# Mutating a minibinder against a penicillin-binding transpeptidase domain

The binder covered a largely hydrophobic surface of β-strands, flanked by helices and loops, on a penicillin-binding transpeptidase domain-containing protein from an unclassified Amycolatopsis. The target sequence may be a single domain of that protein. All structures and binding outcomes here were predicted computationally, and none was measured in an assay.

Target sequence: YSPPPASALGEVRKLMRAVVTSGTGRAAGAAGNVFGKTGTAQFGDGSNATGWFVGYRDKVAFAVVLENSNDSGPAVQLAAKFLKAL

Starting binder, 74 residues: RIRIRRRELRLGPNTRIQVVEIEDDDDDDDGYVVLEFRVRLSDGNYVVFEAIFDLDEQRFVAVVPYEFADDDDD

Here is the predicted structure of the unmutated complex.
């Protein structure tokens, strides 16, 4: 596996920043210069959706997964709390 | 020298947090470090993510799903 070209990384970075500045990851902005991607997915038996938020701040990368949350909001809130406590 | 610290936090049966921190003592390194980290689900499966750290910029520049955990997600 090879990383994407630098120009593609720049575009991904802009999209992930927009998630935090004006999108579904906005609650994480309180923890600083955070970049992220929210989502919901059905893992395991699929009876409920798992909410998740993945991203980075400076030298910290993170993934927060809340099974059966059916929404990514709680994962974003938890990430914000965790990143502030660092 | 590049040090990688990995932490997993379990805040209940349905909550997982993976955290990866990188420290590089030599700031004239260049290139990228590509890391995989996994979040274990309650059914025993994993969701795999890939993080890309820019040694020049001394910061992460991407975190993407490696397994395409959202094949039909946005």
């Amino acid at each position: 596996y090879s990383p994407p070209p630098a120009s593609a990384l720049g575009e991904v970075r802009k999209l992930m920043r927009a998630v935090v500045t004006s999108g579904t990851g906005r609650a994480a902005g309180a923890a600083g210069n955070v970049f992220g991607k929210t989502g919901t997915a059905q893992f395991g038996d699929g009876s409920n959706a798992t909410g998740w938020f993945v991203g980075y701040r400076d030298k910290v990368a993170f993934a927060v997964v809340l099974e059966n949350s059916n929404d990514s909001g709680p994962a974003v809130q938890l990430a914000a709390k965790f990143l502030k406590a660092l | 020298r590049i040090r990688i610290r990995r932490r997993e936090l379990r805040l209940g049966p349905n909550t997982r947090i993976q955290v990866v921190e990188i420290e590089d003592d030599d700031d004239d390194d260049d290139g990228y470090v590509v890391l995989e980290f996994r979040v274990r689900l309650s059914d025993g499966n994993y969701v795999v993510f890939e993080a890309i750290f820019d040694l020049d910029e001394q910061r992460f520049v991407a975190v993407v799903p490696y397994e395409f955990a959202d094949d039909d997600d946005d």

The binder's second strand paired with the target backbone between target Lys59 and Val65, while its other strands supplied nonpolar side chains. Each mutant was built from the running best, initially the starting design, and compared with it. All mutations were in the binder, and target residues are identified as such.

## 1. Positions 21 and 59

Tryptophan in place of both Glu21 and Arg59 gave a large predicted loss. Glu21, in the second strand, had rested against target Val60. Arg59, in the fifth, had contacted target Asp58 and Arg13, despite sharing the latter's charge. The mutant could not be placed reliably on the target, so its contacts were unknown and neither tryptophan could be singled out.

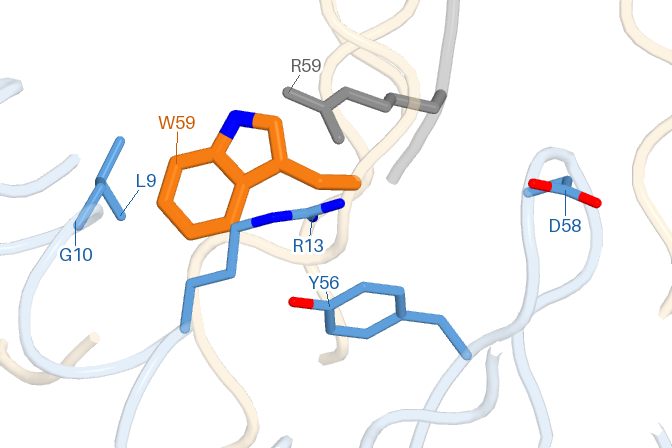
Tryptophan in place of Arg59, overlaid on the earlier design's pose near target Arg13, Tyr56 and Asp58, with the old side chain gray, the new one orange and target residues blue. Throughout, dashed lines are the polar contacts of just the one model drawn; the discussion ignores those that don't recur across predictions.

## 2. Positions 21 and 43

Glutamine in place of Glu21, with serine in place of Asp43, was predicted to be neutral. Gln21 still lay against target Val60, suggesting that this contact needed no charge. Loop residue 43 lost its hydrogen bond to the backbone of target Gly44, while Tyr66 reached target Tyr1.

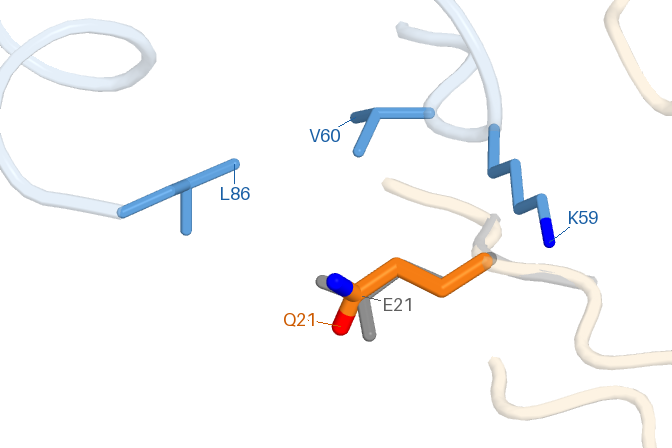
Glutamine in place of Glu21, beside target Lys59, Val60 and Leu86.

## 3. Positions 43 and 60

Asparagine in place of Asp43 and tyrosine in place of Phe60 left predicted binding about the same. Asn43 merely grazed target Phe43. In the fifth strand, Tyr60 preserved the ring's packing against target Tyr56, Lys59, Val60 and Ala61, and exchanged a backbone hydrogen bond with target Asp58 for one with target Tyr56.

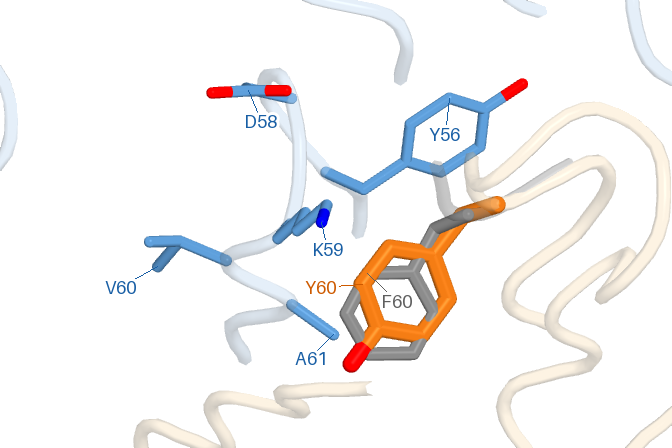
Tyrosine in place of Phe60, among target Tyr56, Asp58, Lys59, Val60 and Ala61.

## 4. Positions 14 and 18

The mutant with aspartate in place of Asn14 and asparagine in place of Gln18 was predicted to be neutral. Loop residue 14 kept its backbone hydrogen bond to target Glu67, as did second-strand residue 18 with target Ala63. Such bonds do not involve side chains, which may explain the tolerance.

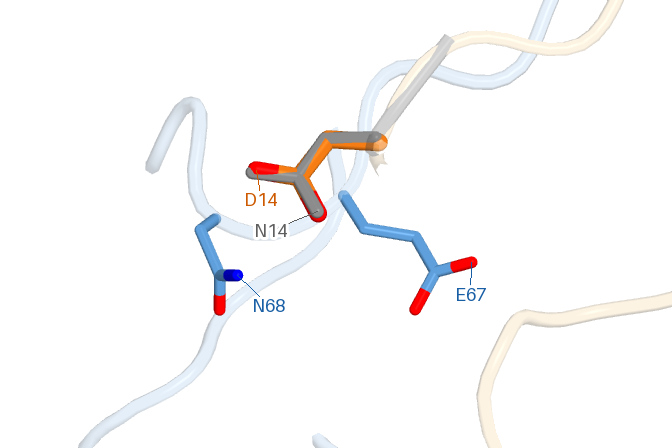
Aspartate in place of Asn14, near target Glu67 and Asn68.

## 5. Positions 41 and 49

Little predicted change followed from asparagine in place of Leu41 and leucine in place of Phe49. Although polar, Asn41 in the third strand still lay against target Phe43 and Glu67. The smaller Leu49, in the fourth, retained target Val54 but no longer reached target Ala63, and Asn45 gained contact with target Phe43.

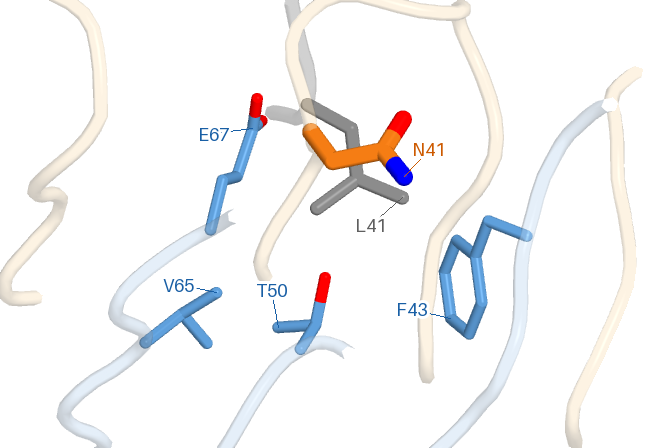
Asparagine in place of Leu41, near target Phe43, Thr50, Val65 and Glu67.

## 6. Positions 52 and 66

Glutamate in place of Ile52, together with isoleucine in place of Tyr66, was predicted to be neutral. Both positions were peripheral. Fourth-strand residue 52 only brushed target Pro4 and Leu9 in either form, and loop residue 66 had no lasting target contact.

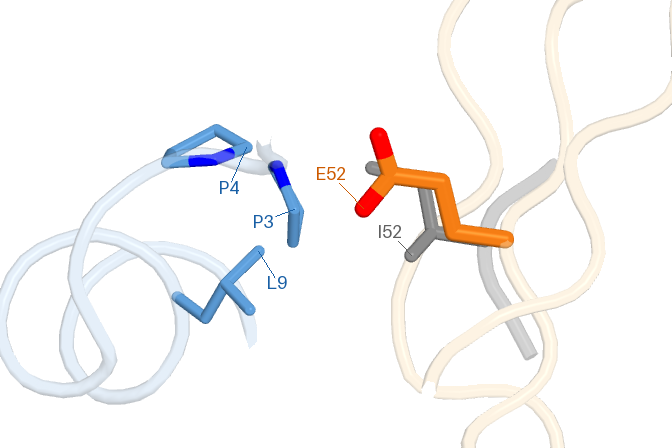
Glutamate in place of Ile52, near target Pro3, Pro4 and Leu9.

## 7. Positions 62 and 63

Methionine in place of Ala62 and leucine in place of Val63 brought no clear predicted gain or loss. The longer Met62 extended from the fifth strand to target Pro4, Leu9 and Val12. Leu63 kept target Val54 and Gly55 but lost target Tyr56, so the added hydrophobic contact came with no net benefit.

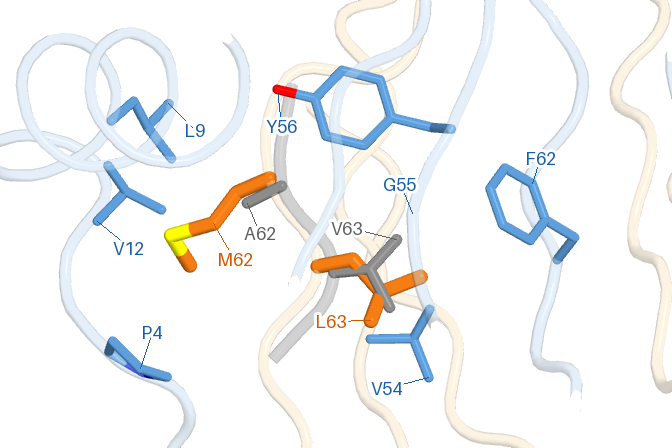
Methionine in place of Ala62 and leucine in place of Val63, near target Pro4, Leu9, Val12, Val54 and Tyr56.

## 8. Positions 53 and 73

With tyrosine in place of Phe53 and glutamate in place of Asp73, the prediction was essentially unchanged. Fourth-strand residue 53 loosened its contact with target Lys59, which formed a salt bridge with binder Asp25; these changes may have offset each other. Tail residue 73 made no stable target contact before or after.

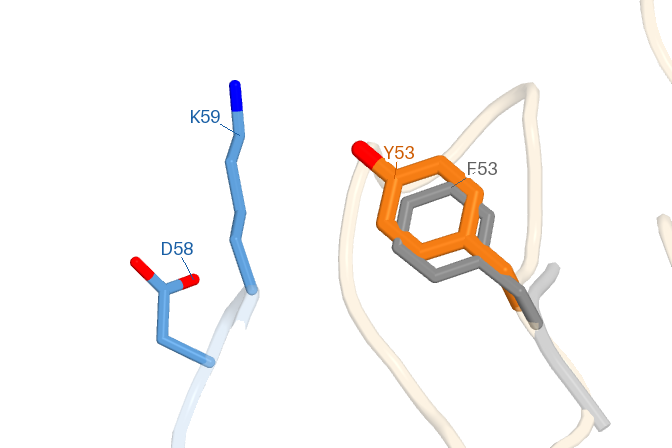
Tyrosine in place of Phe53, beside target Asp58 and Lys59.

## 9. Positions 20 and 22

Phenylalanine in place of Val20 and leucine in place of Ile22 were together predicted to be neutral. These second-strand positions maintained their backbone hydrogen bonds to target Ala61 and Lys59, respectively, and the new ring added no packing. Glu21 slipped from target Val60 and Phe49 from target Ala63, without evident cost.

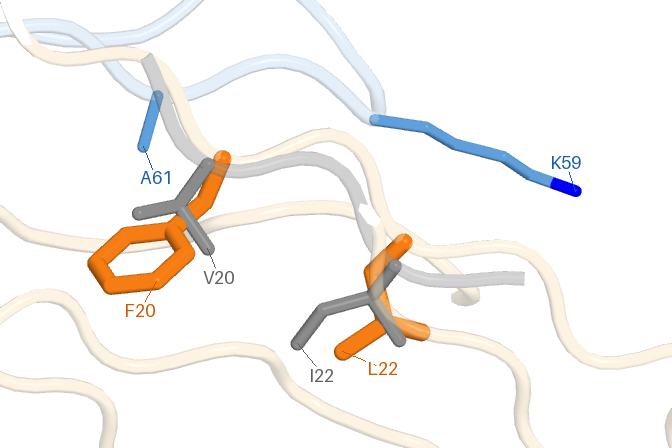
Phenylalanine in place of Val20 and leucine in place of Ile22, opposite target Lys59 and Ala61.

## 10. Positions 60 and 74

Proline in place of Phe60, with glutamine in place of Asp74, produced a predicted gain and became the running best. Pro60 stayed against target Tyr56, Lys59 and Ala61 but gave up target Val60 and the backbone hydrogen bonds to target Arg13 and Asp58. Ile22 also lost its bond to target Lys59. Meanwhile, Ile17 reached target Phe82, Asn45 target Phe43, and Phe53 shifted to target Ala61. Since terminal residue 74 had no persistent target contact, repacking around proline was a plausible cause, though it was not tested alone.

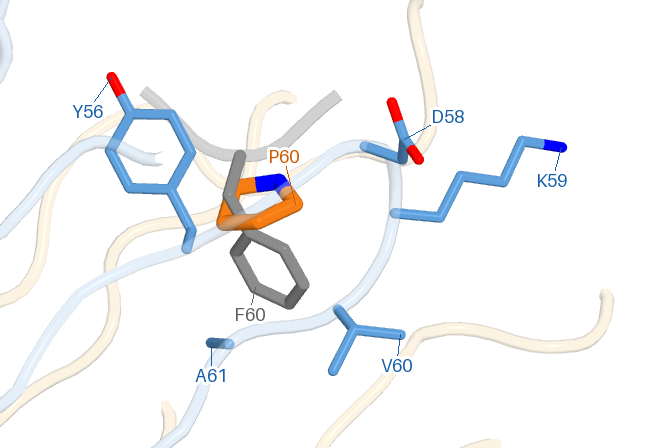
Proline in place of Phe60, among target Tyr56, Asp58, Lys59, Val60 and Ala61.

## 11. Positions 7 and 34

Isoleucine in place of Arg7 and glutamate in place of Val34 were predicted to be deleterious as a pair. First-strand residue 7 lost a marginal contact with target Leu86, while third-strand residue 34 remained against target Tyr1. These small differences did not explain the result.

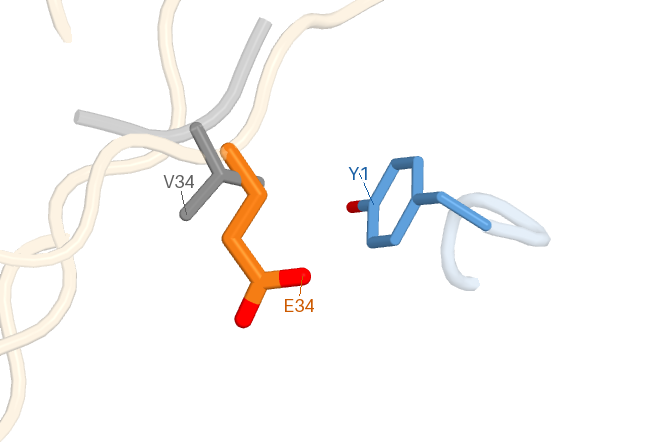
Glutamate in place of Val34, beside target Tyr1.

## 12. Positions 15 and 59

A large predicted loss accompanied tyrosine in place of Thr15 and tryptophan in place of Arg59. In the running best, second-strand Thr15 lay against target Leu66, and Arg59 against target Lys59 near target Arg13. No reliable binding arrangement emerged. Trp59 was shared with the first mutant, which made it the likelier cause without isolating it.

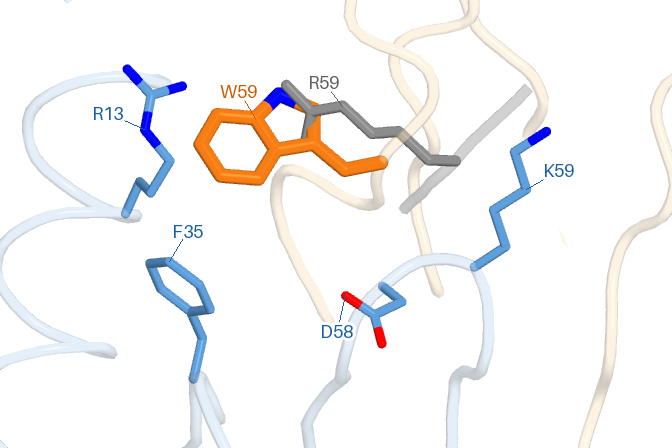
Tryptophan in place of Arg59, with target Arg13, Phe35, Asp58 and Lys59.

## 13. Positions 20 and 43

Alanine in place of Val20, combined with serine in place of Asp43, was predicted to be beneficial, and both were carried forward. Ala20 retained the backbone bond to target Ala61, and neighbouring Val19 gained target Phe62. Ser43 lightly touched target Asp45, Ser47 and Glu67, while Leu41 reached target Thr50 and Asn45 hydrogen-bonded to target Asp45. Removing a negative charge near acidic residues may have helped. However, Ser43 had appeared in the neutral second mutant, so any benefit may have depended on Ala20 or the newer background.

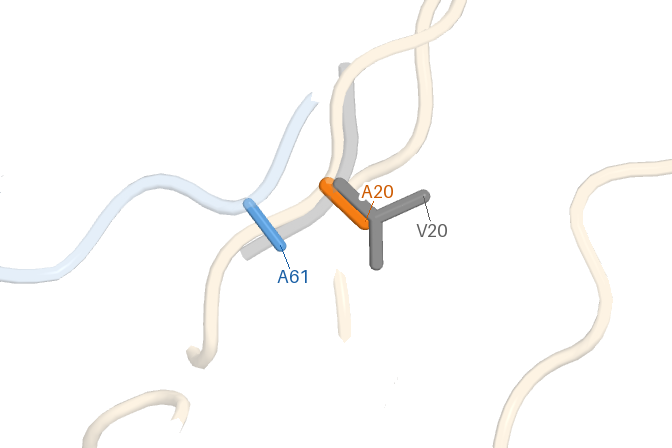
Alanine in place of Val20, opposite target Ala61.

## 14. Positions 18 and 65

Leucine in place of both Gln18 and Pro65 led to a predicted loss. Leu18 added packing to its backbone bond with target Ala63, and fifth-strand Leu65 reached target Val54 as well as Trp52. Phe49 and Ser43 also gained contacts, but Val19 lost target Phe62, Tyr32 lost target Leu9, and Phe37 lost target Ala61. The local additions may have disturbed the wider fit.

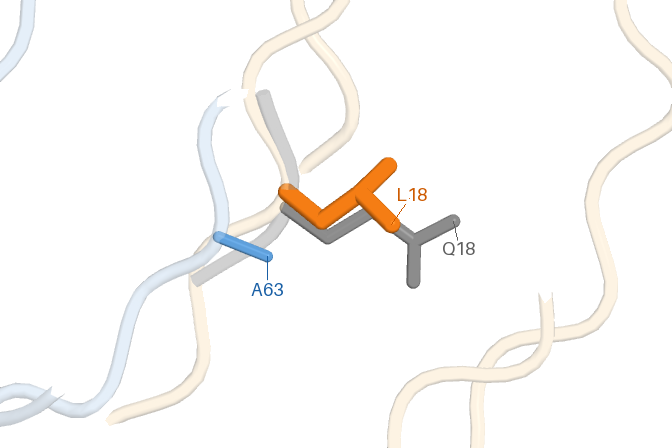
Leucine in place of Gln18, beside target Ala63.

## 15. Positions 59 and 63

Threonine in place of Arg59 and alanine in place of Val63 were predicted to be strongly deleterious. Thr59 gave up packing against target Lys59 and only skimmed target Arg13, Tyr56 and Asp58. Ala63 lost target Gly55 and scarcely reached target Val54. Contacts of Val19, Leu41 and Asn45 also disappeared, although Ile22 and Val47 regained theirs. Shortening these fifth-strand side chains probably removed useful packing, and relieving the like-charge pairing with target Arg13 did not compensate.

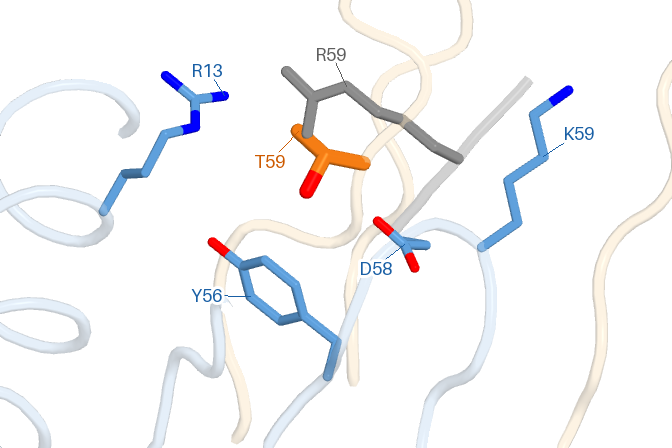
Threonine in place of Arg59, near target Arg13, Tyr56, Asp58 and Lys59.

## 16. Positions 9 and 18

Tyrosine in place of Leu9 and leucine in place of Gln18 yielded a predicted gain, and this mutant became the running best. First-strand Tyr9 kept the contact with target Phe82, now between aromatic rings. Leu18 kept the backbone bond to target Ala63, and Ile52 lost contact with target Pro4. Leu18 had accompanied a predicted loss on the same background in mutant 14, which suggested that Tyr9 helped here, that Leu65 hurt there, or both.

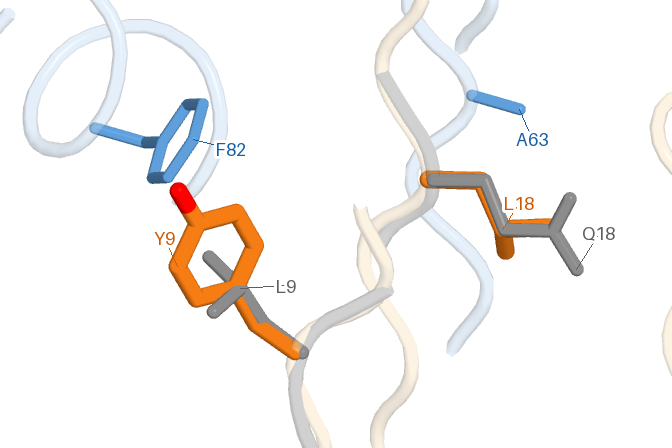
Tyrosine in place of Leu9 and leucine in place of Gln18, with target Phe82 and Ala63.

## 17. Positions 14 and 41

The combination of valine in place of Asn14 and phenylalanine in place of Leu41 was predicted to be deleterious. Val14 preserved its contacts with target Glu67. Phe41 traded target Phe43 and Thr50 for target Val65, which Val39 no longer touched. Ser42 lost its hydrogen bonds to target Glu67, though Ser43 formed one. The ring may have crowded a site that had tolerated the smaller asparagine.

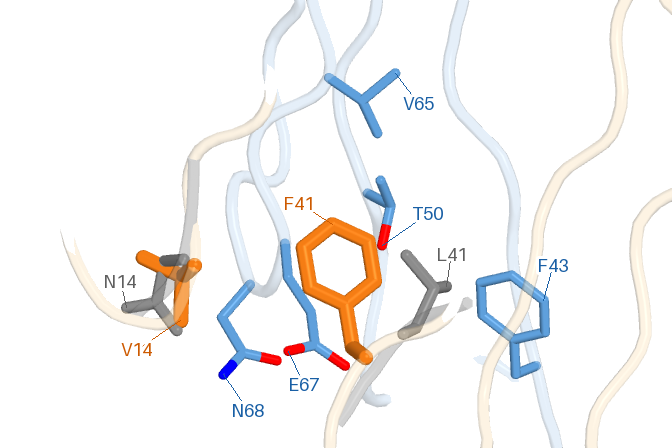
Valine in place of Asn14 and phenylalanine in place of Leu41, near target Phe43, Thr50, Val65 and Glu67.

## 18. Positions 45 and 64

Arginine in place of Asn45, with asparagine in place of Val64, resulted in a predicted loss. Fourth-strand Arg45 stayed against target Phe43 but lost the hydrogen bond to target Asp45 and formed no salt bridge instead. Residue 64 had no consistent target contact in either form, although asparagine, which favors strands less than valine does, could have destabilized the fifth strand.

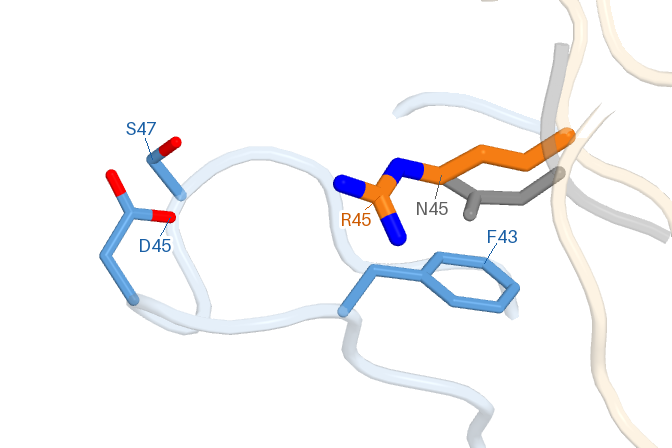
Arginine in place of Asn45, near target Phe43, Asp45 and Ser47.

## 19. Positions 42 and 62

Arginine in place of Ser42 and leucine in place of Ala62 were predicted to be deleterious. Loop residue Arg42 kept a backbone hydrogen bond to target Glu67 and added a salt bridge, and Leu62 settled against target Leu9 and Val12. Ile52 gained target Tyr1, but Tyr32 lost target Leu9 and Asn45 its bond to target Asp45. Those losses may have outweighed the additions. Size alone at position 62 was an unlikely explanation, since methionine had been tolerated on an earlier background.

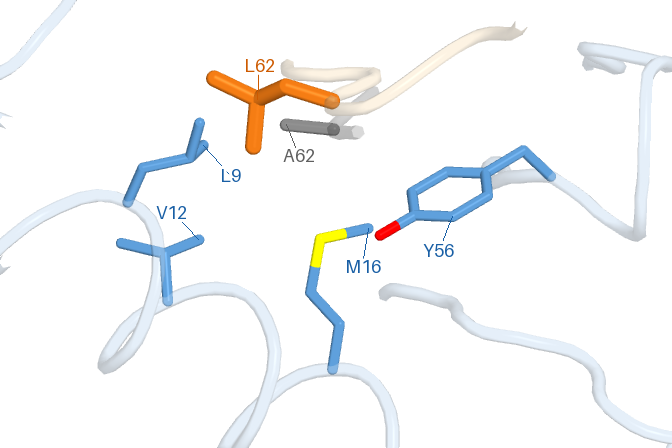
Leucine in place of Ala62, near target Leu9, Val12, Met16 and Tyr56.

## The final design

The best design overall was mutant 16, which carried Tyr9, Leu18, Ala20, Ser43, Pro60 and Gln74. It showed a large predicted gain over the start, and its interface was modelled with confidence.

Final binder: RIRIRRREYRLGPNTRILVAEIEDDDDDDDGYVVLEFRVRLSSGNYVVFEAIFDLDEQRPVAVVPYEFADDDDQ

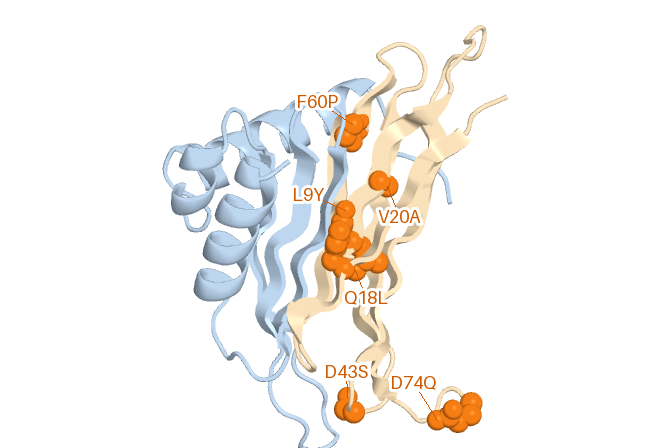
The final complex, with the target pale blue, the binder pale orange and side chains that differ from the start as orange spheres.

## What the predictions favored

The predictions favored strand pairing supported by nonpolar packing. Binder residues 14, 16, 18 and 20 formed backbone bonds with target Glu67, Val65, Ala63 and Ala61, and positions 14, 18 and 20 accepted varied side chains. Tyr9, Leu11, Ile17 and Val19 covered the hydrophobic patch around target Leu78 and Phe82. Phe37, Val39, Val47, Phe49 and Val63 lay across the target strands, with Pro60 against target Tyr56 and Pro65 against target Trp52.

Near target Phe43, Asp45 and Glu67, the favored arrangement was a medium-sized residue at 41 and small, uncharged polar residues at 42, 43 and 45. Arginine was best retained at 59, despite nearby target Arg13, because every mutant that replaced it showed a large predicted loss.

Other changes to avoid were phenylalanine at 41, arginine at 42 or 45, alanine at 63, leucine at 65, and isoleucine at 7 with glutamate at 34. All were tested in pairs, so individual responsibility remained uncertain. Extra local contacts often brought no predicted benefit, particularly when established ones were lost elsewhere.